Nanobody design against a Gemmatimonadota cupin

The site on this cupin domain-containing protein from a Gemmatimonadota bacterium mixes strands and loops, with hydrophobic side chains among small polar ones and charges of both signs. A binder has to cover the greasy parts while supplying partners for exposed backbone and polar groups. All structures here are models, and every verdict on binding is a computed prediction, not a measurement.

Target: MDHPISTPQHLAKLVDYQDGSVVSRVLFRGPGGTITLFAFAEGQGLSEHTNPNDAVVQILDGEVSIRIAETIHHVEEGGVLHLPPSVPHALLEGAPFKMLLTLLKVPPRED

Starting nanobody: QVQLQESGGGLVQAGGSLRLSCAASGNTSSIYYSGWYRQAPGKERELVAGIIEDAFANYADSVKGRFTISRDNAKNTVYLQMNSLKPEDTAVYYCAVNTGDYVRLNGPLDYWGQGTQVTVSS

Co-folded model of the target and the binder:
């Protein structure tokens, strides 16, 4: 399976900003989760939401404030932050940033 | 190929609510991004809300706190719950999707619905 990281890559160079928008690129997808790269232009963020899976955010360029429940975390380039499952979180608007998102999926427990 | 059908539009008074639905058919397992876009007369089409896979939502500033995008993967349907509607929300609303592993939310998208009219009277 060919994917963007089948050979060594410089992560921040795999995605470019689009003015006034968000760019998303999946680097790897498997049954256990995904690795996705994002570029958020100035003024872009993600509104408050929850996710049933563990997520890990690594900032590759720029900086971002991330609210988890009632706490705001400022994450600079090179920083990493865990987003706990089922806890509301948001990526706050501000300066441009690029991030790597690792989503760790668990099997469905219902039915 | 993916085919999209919007429903749920109509006439509503300011302050009211509507829920738009976008049913997808065809090769729906490849859908990565789903979004709602709108175009008012004399204006360019603009992003209203987008959802990457079924978790990562992005909203236009003008609708934050009032609109909610969601996705039901079992039904291959994306919803836009629109609350506290204003006359400025009057537009044709389009559902659009991207397949594969890449999207620019304000860029070209692979598949578009035919649109549903939302009219908000004052």
């Amino acid at each position: 399976m060919d994917h963007p990281i089948s050979t060594p890559q410089h992560l921040a160079k795999l995605v470019d900003y689009q003015d006034g928008s968000v760019v998303s690129r999946v680097l790897f997808r498997g049954p256990g989760g995904t690795i996705t790269l994002f570029a958020f232009a100035e003024g872009q963020g993600l509104s408050e939401h929850t996710n049933p899976n563990d997520a890990v955010v690594q900032i590759l360029d720029g900086e971002v404030s991330i609210r988890i429940a009632e706490t705001i975390h400022h994450v600079e380039e090179g920083g990493v932050l865990h987003l706990p499952p089922s806890v509301p979180h948001a990526l706050l608007e501000g300066a441009p940033f690029k991030m790597l998102l690792t989503l760790l999926k668990v099997p469905p427990r219902e039915d | 190929q993916v085919q999209l059908q919007e429903s749920g539009g109509g006439l509503v008074q300011a302050g009211g609510s509507l829920r738009l639905s976008c049913a997808a058919s065809g090769n729906t397992s490849s859908i990565y991004y789903s979004g709602w876009y709108r175009q008012a007369p004399g204006k360019e089409r603009e992003l209203v809300a987008g959802i990457i896979e079924d978790a990562f939502a992005n909203y236009a500033d003008s609708v934050k706190g009032r609109f909610t995008i969601s996705r039901d993967n079992a039904k291959n349907t994306v919803y836009l719950q629109m609350n506290s509607l204003k006359p400025e929300d009057t537009a044709v609303y389009y559902c659009a999707v991207n397949t594969g592993d890449y999207v620019r939310l304000n860029g070209p998208l692979d598949y578009w619905g035919q649109g549903t009219q939302v009219t908000v009277s004052s």

Numbering is sequential along each chain, with no antibody scheme. Each mutant is compared with the parent, the best design up to that point. Changes are always in the nanobody.

1. R104K with L105A, in CDR3, makes predicted binding far weaker. In the parent, R104 rests against target Q18 and V23, while L105 covers target V22 and hydrogen-bonds through its backbone to S21 and V22. Alanine offers much less hydrophobic surface, but the mutant cannot be placed reliably and neither change is isolated.

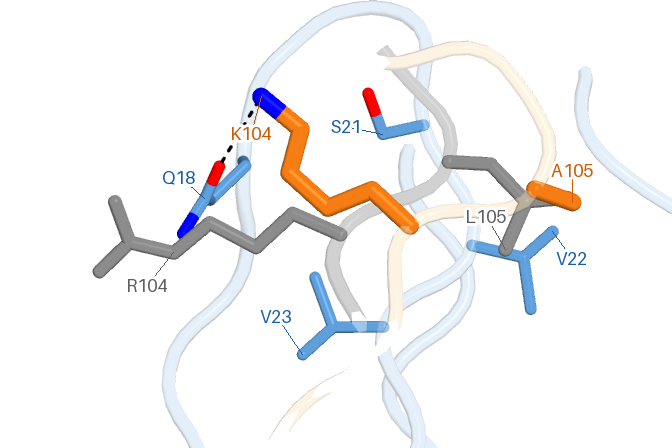
R104K and L105A near target Q18, S21, V22 and V23, with old side chains gray, new ones orange and target residues blue. In every panel, a dashed line is a polar contact in that particular model; only those that persist from model to model count as bonds in the text.

2. V103F with N106H, also in CDR3, underperforms badly in silico. The parent's V103 pairs backbones with target S24, and N106 hydrogen-bonds to target G20 and S21. Either larger ring might crowd this close approach, though there is no trustworthy model to show it.

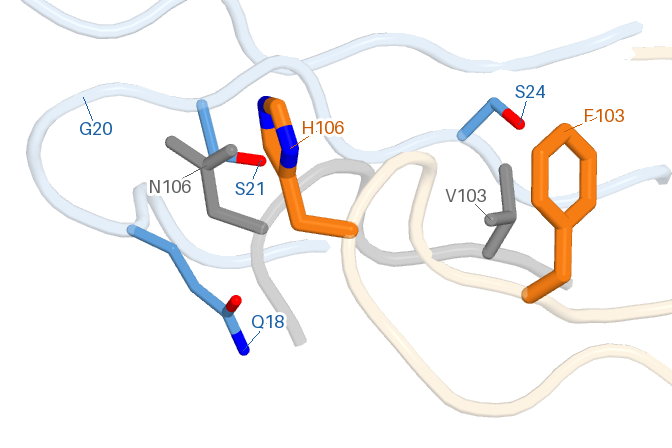
V103F and N106H near target Q18, G20, S21 and S24.

3. With T99V and D101T in CDR3, predicted binding is much weaker. T99 has no steady contact with the target. D101 lies against target V26, pairs with its backbone and forms a salt bridge to target R29. Threonine lacks that charge, but the mutant's placement is uncertain and either change could be responsible.

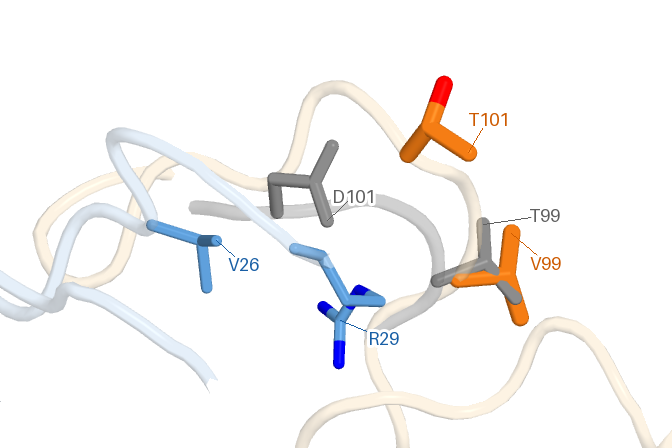
T99V and D101T laid onto the parent's pose, near target V26 and R29.

4. D54I in CDR2 with L105F in CDR3 outperforms the parent in silico. D54 had no steady partner, whereas I54 touches target L103 and makes a backbone hydrogen bond to target N51. F105 preserves leucine's backbone bonds and its contact with target V22. Both plausibly improve hydrophobic coverage, though their contributions cannot be separated. Both are carried forward.

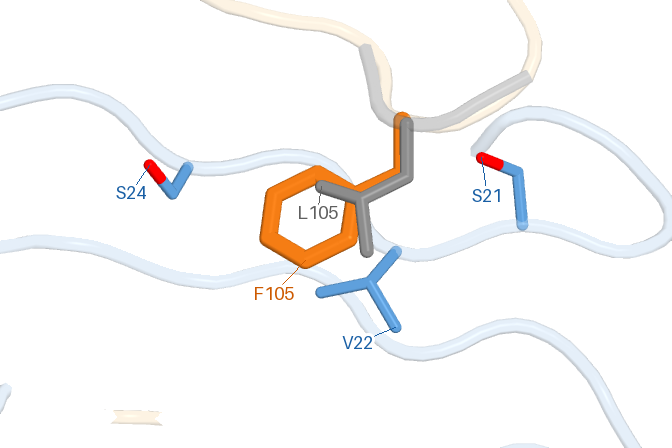
L105F beside target S21, V22 and S24.

5. A55F, in CDR2, leaves predicted binding about level. Alanine only grazes target H49, while phenylalanine spreads across H49, T50, N51 and P52 and bonds to H49 through its backbone. However, I54 loses both its partners and N106 loses its bond to target G20. The gains and losses appear to cancel, and A55 stays.

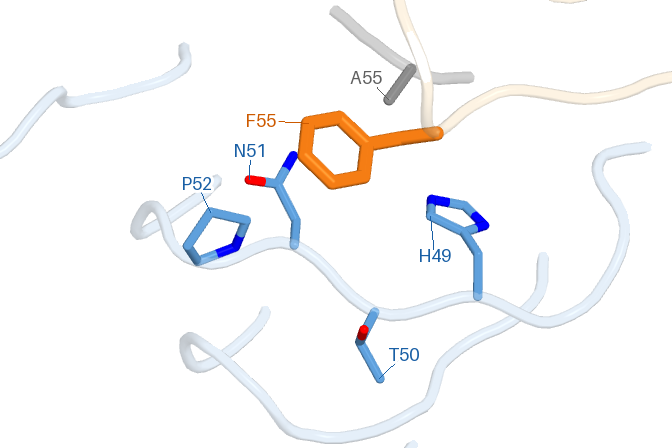
A55F beside target H49, T50, N51 and P52.

6. D101T alone performs much like the parent in silico and is not kept. Threonine retains the backbone pairing and contact with target V26. The salt bridge to target R29 goes, as do some contacts of I54 and N106. That bridge therefore seems dispensable, which casts suspicion on T99V in mutant 3, although the parent there was different.

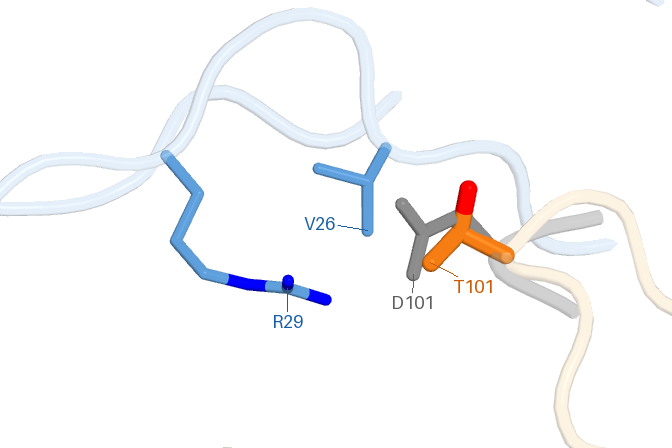
D101T beside target V26 and R29.

7. Predicted binding is far weaker for I54V in CDR2 with V103R in CDR3. Valine may fall short of target L103, which I54 reaches, and arginine puts a long, charged side chain where the nanobody pairs with target S24. No dependable pose emerges. Both mutants that enlarge V103 fare poorly, but each carries a second change.

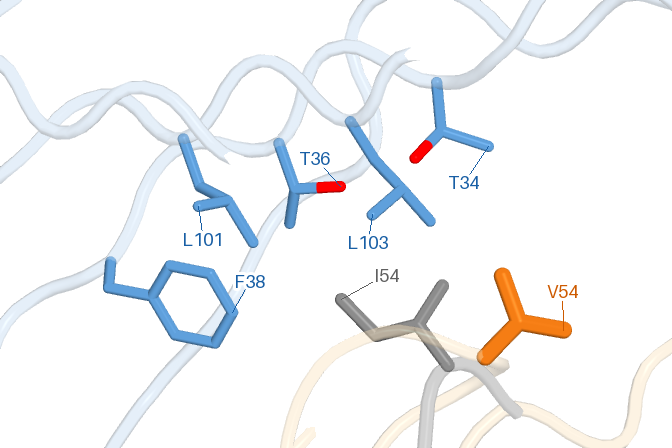
I54V near target T34, T36, F38, L101 and L103.

8. F56D in CDR2 with Y102D in CDR3 underperforms severely in silico. The parent's F56 sits against hydrophobic target residues, including L46, and Y102 lies across target V23 and R25. Replacing both rings with carboxylates probably sacrifices packing and makes these surfaces costly to bury, though the modelled complex is too uncertain to confirm it.

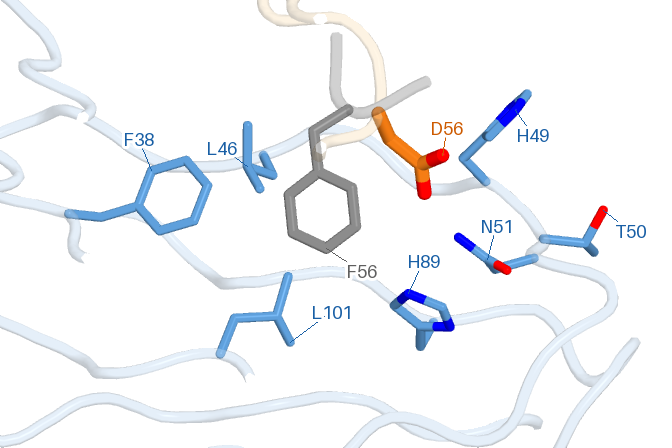
F56D laid onto the parent's pose, near target F38, L46, H49 and L101.

9. D101K makes predicted binding much weaker. A long, positive side chain replaces the aspartate that faced target R29, and no convincing pose remains. Since neutral threonine is tolerated here, repulsion or bulk is a likelier cause than the missing salt bridge.

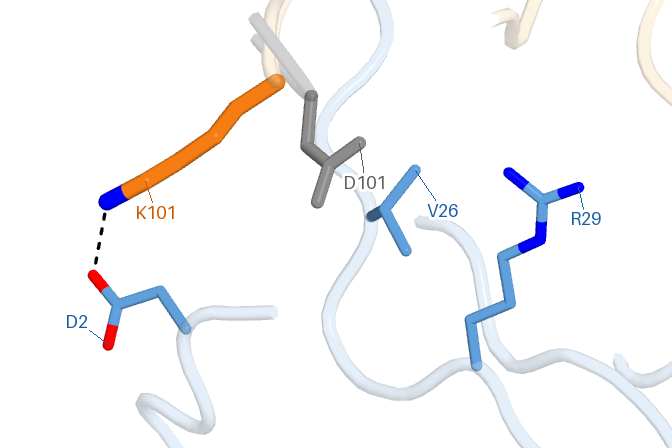
D101K near target D2, V26 and R29.

10. R104N gives stronger predicted binding. Asparagine keeps arginine's contacts with target Q18 and V23 and adds a hydrogen bond to target S21, so a short amide seems to suit this polar spot. Elsewhere, I52 meets target S24 and the G100 backbone bonds to target R29, while I54 loses its bond to target N51. This mutant becomes the parent.

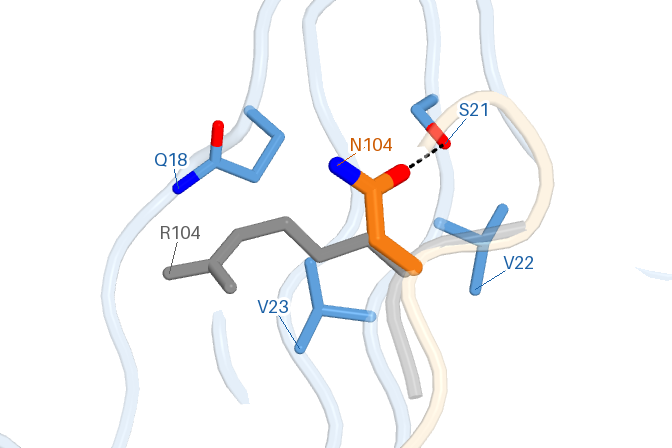
R104N beside target Q18, S21, V22 and V23.

11. Y102I underperforms by a wide margin in silico. Tyrosine spans target V23 and R25, but isoleucine reaches only R25. The contact of I52 with target S24 also disappears, along with the backbone bonds from G100 to R29 and from F105 to S21. The broad ring apparently helps seat the whole loop in a way that a branched aliphatic group cannot.

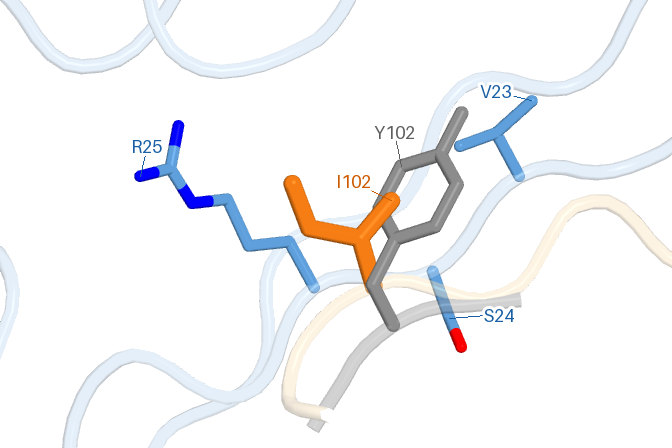
Y102I beside target V23, S24 and R25.

12. For D101L with F105I, predicted binding is weaker. Both positions keep their backbone bonds and their contacts with target V26 and V22, respectively, and D101 already lacks its salt bridge in this parent. A57 gains a backbone bond to target S47, while G100 loses its bond to target R29. These small shifts do not clearly explain the decline.

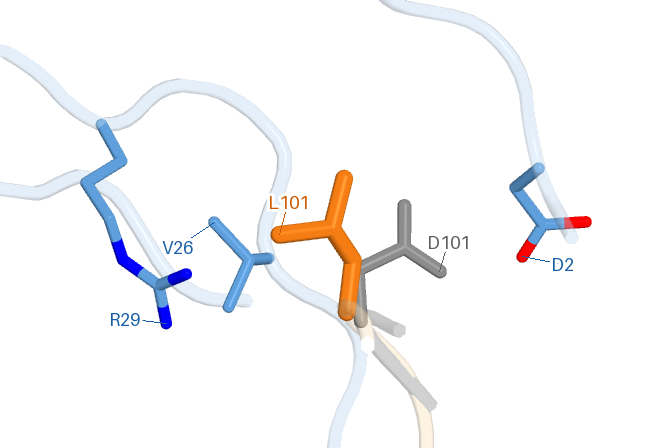
D101L near target D2, V26 and R29.

13. D101F also underperforms in silico. The ring adds contact with target R29 and preserves the interactions with V26, but G100 no longer bonds to R29 and I52 leaves target S24. Together with the threonine, lysine and leucine mutants, this suggests that position 101 prefers a compact side chain.

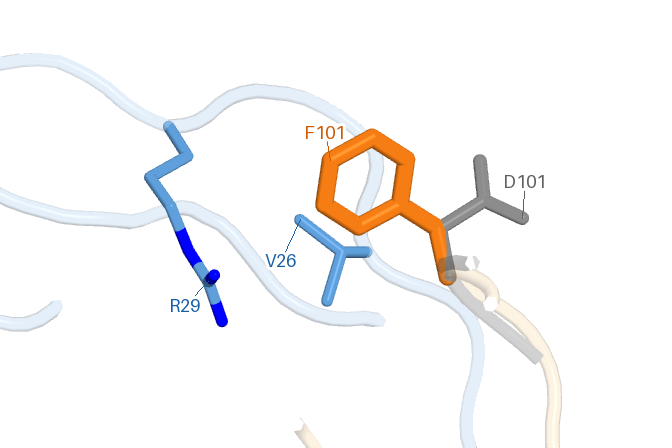
D101F beside target V26 and R29.

14. E53I with Y59K, both in CDR2, yields weaker predicted binding. Isoleucine gives up the salt bridge to target R29 and finds no steady partner, while lysine only brushes target S47, where tyrosine rested. I54 regains its bond to target N51 and F56 reaches target H49, but I52 loses target S24. Either change could account for the result.

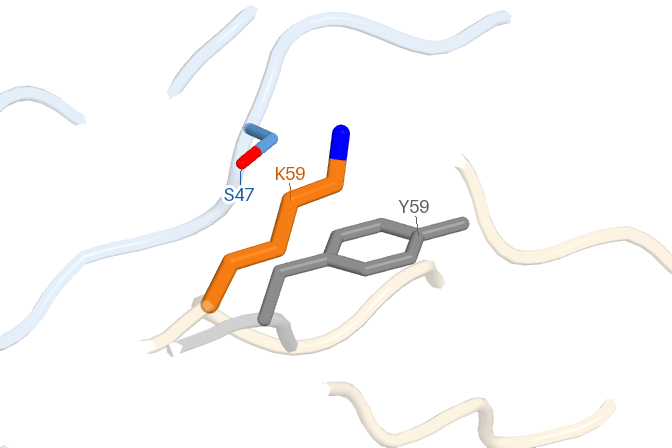
Y59K beside target S47.

15. Predicted binding is weaker with Y59D. Aspartate still touches target S47, yet the salt bridges from E53 to target R29 and from framework K64 to target E93 are lost, as is the I52 contact. Extra negative charge may be unwelcome, since the nanobody's D61 is already near E93. Alternatively, the loss of the ring, shared with mutant 14, may be what matters.

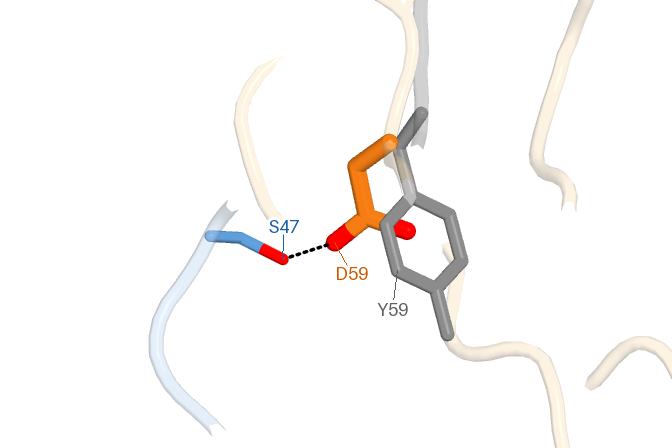
Y59D beside target S47.

16. N58K, in CDR2, makes little difference to predicted binding. Lysine keeps the hydrogen bond to target Q44, adds one to the backbone of target G45 and reaches target V22. The cost of ordering a flexible, charged side chain may offset these gains. The parent keeps N58.

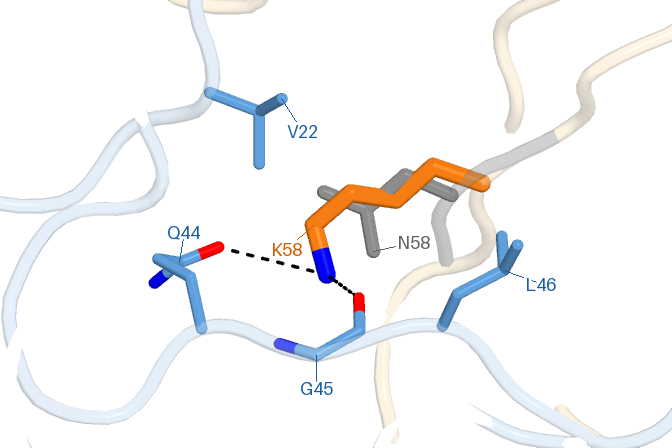
N58K beside target V22, Q44, G45 and L46.

17. Y32E, in CDR1, underperforms the parent in silico. Tyrosine hydrogen-bonds to target S24 and covers S24 and V26, and glutamate trades all this for a salt bridge to target R29. A55, A57 and N106 gain contacts, but I52, F56 and G100 lose theirs with target S24, F38 and R29, respectively. The ion pair appears to be a poor substitute for the ring.

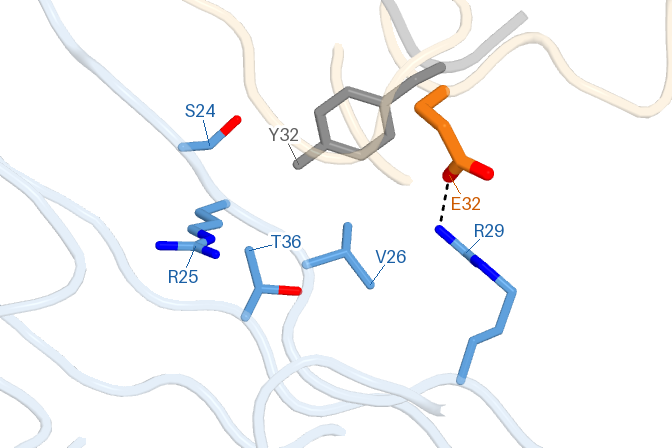
Y32E near target S24, R25, V26, R29 and T36.

The best design overall is mutant 10, carrying D54I, R104N and L105F. Its predicted binding is far stronger than that of the starting nanobody, although the modelled interface is only moderately confident.

Final nanobody: QVQLQESGGGLVQAGGSLRLSCAASGNTSSIYYSGWYRQAPGKERELVAGIIEIAFANYADSVKGRFTISRDNAKNTVYLQMNSLKPEDTAVYYCAVNTGDYVNFNGPLDYWGQGTQVTVSS

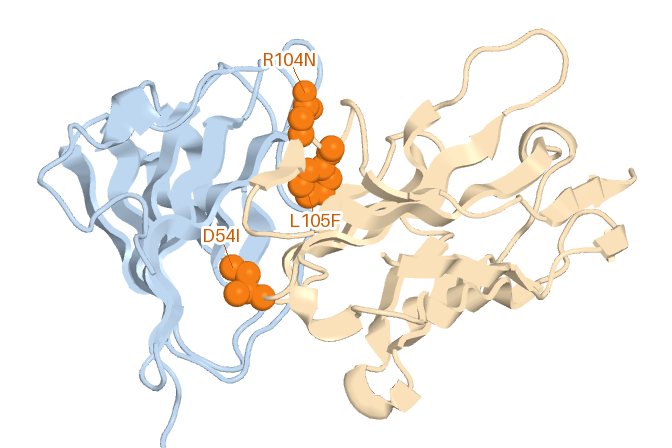
The final complex, with the target pale blue, the nanobody pale orange and side chains that differ from the start as orange spheres.

The predictions favor a CDR3 that runs along the target strand, with the backbones of nanobody residues 101, 103 and 105 paired to target V26, S24 and V22. Along this stretch they favor a compact residue at 101, tyrosine at 102 across target V23 and R25, and a short amide at 104 toward target S21. The best model also has V103, F105 over target V22 and N106 at the target's G20–S21 loop, though these were only tested in paired changes.

Outside CDR3, the predictions favor keeping Y32 over target S24 and V26, and Y59 against target S47. Hydrophobic I52, I54 and F56 cover target F38, L103 and L46 in the best model, while E53 and K64 pair with target R29 and E93. Position 58 accepts asparagine or lysine. The modelled results argue against positive charge or bulk at 101, against replacing interface aromatics with acids and, more tentatively, against enlarging V103. They also give no reason to add a contact that displaces existing ones.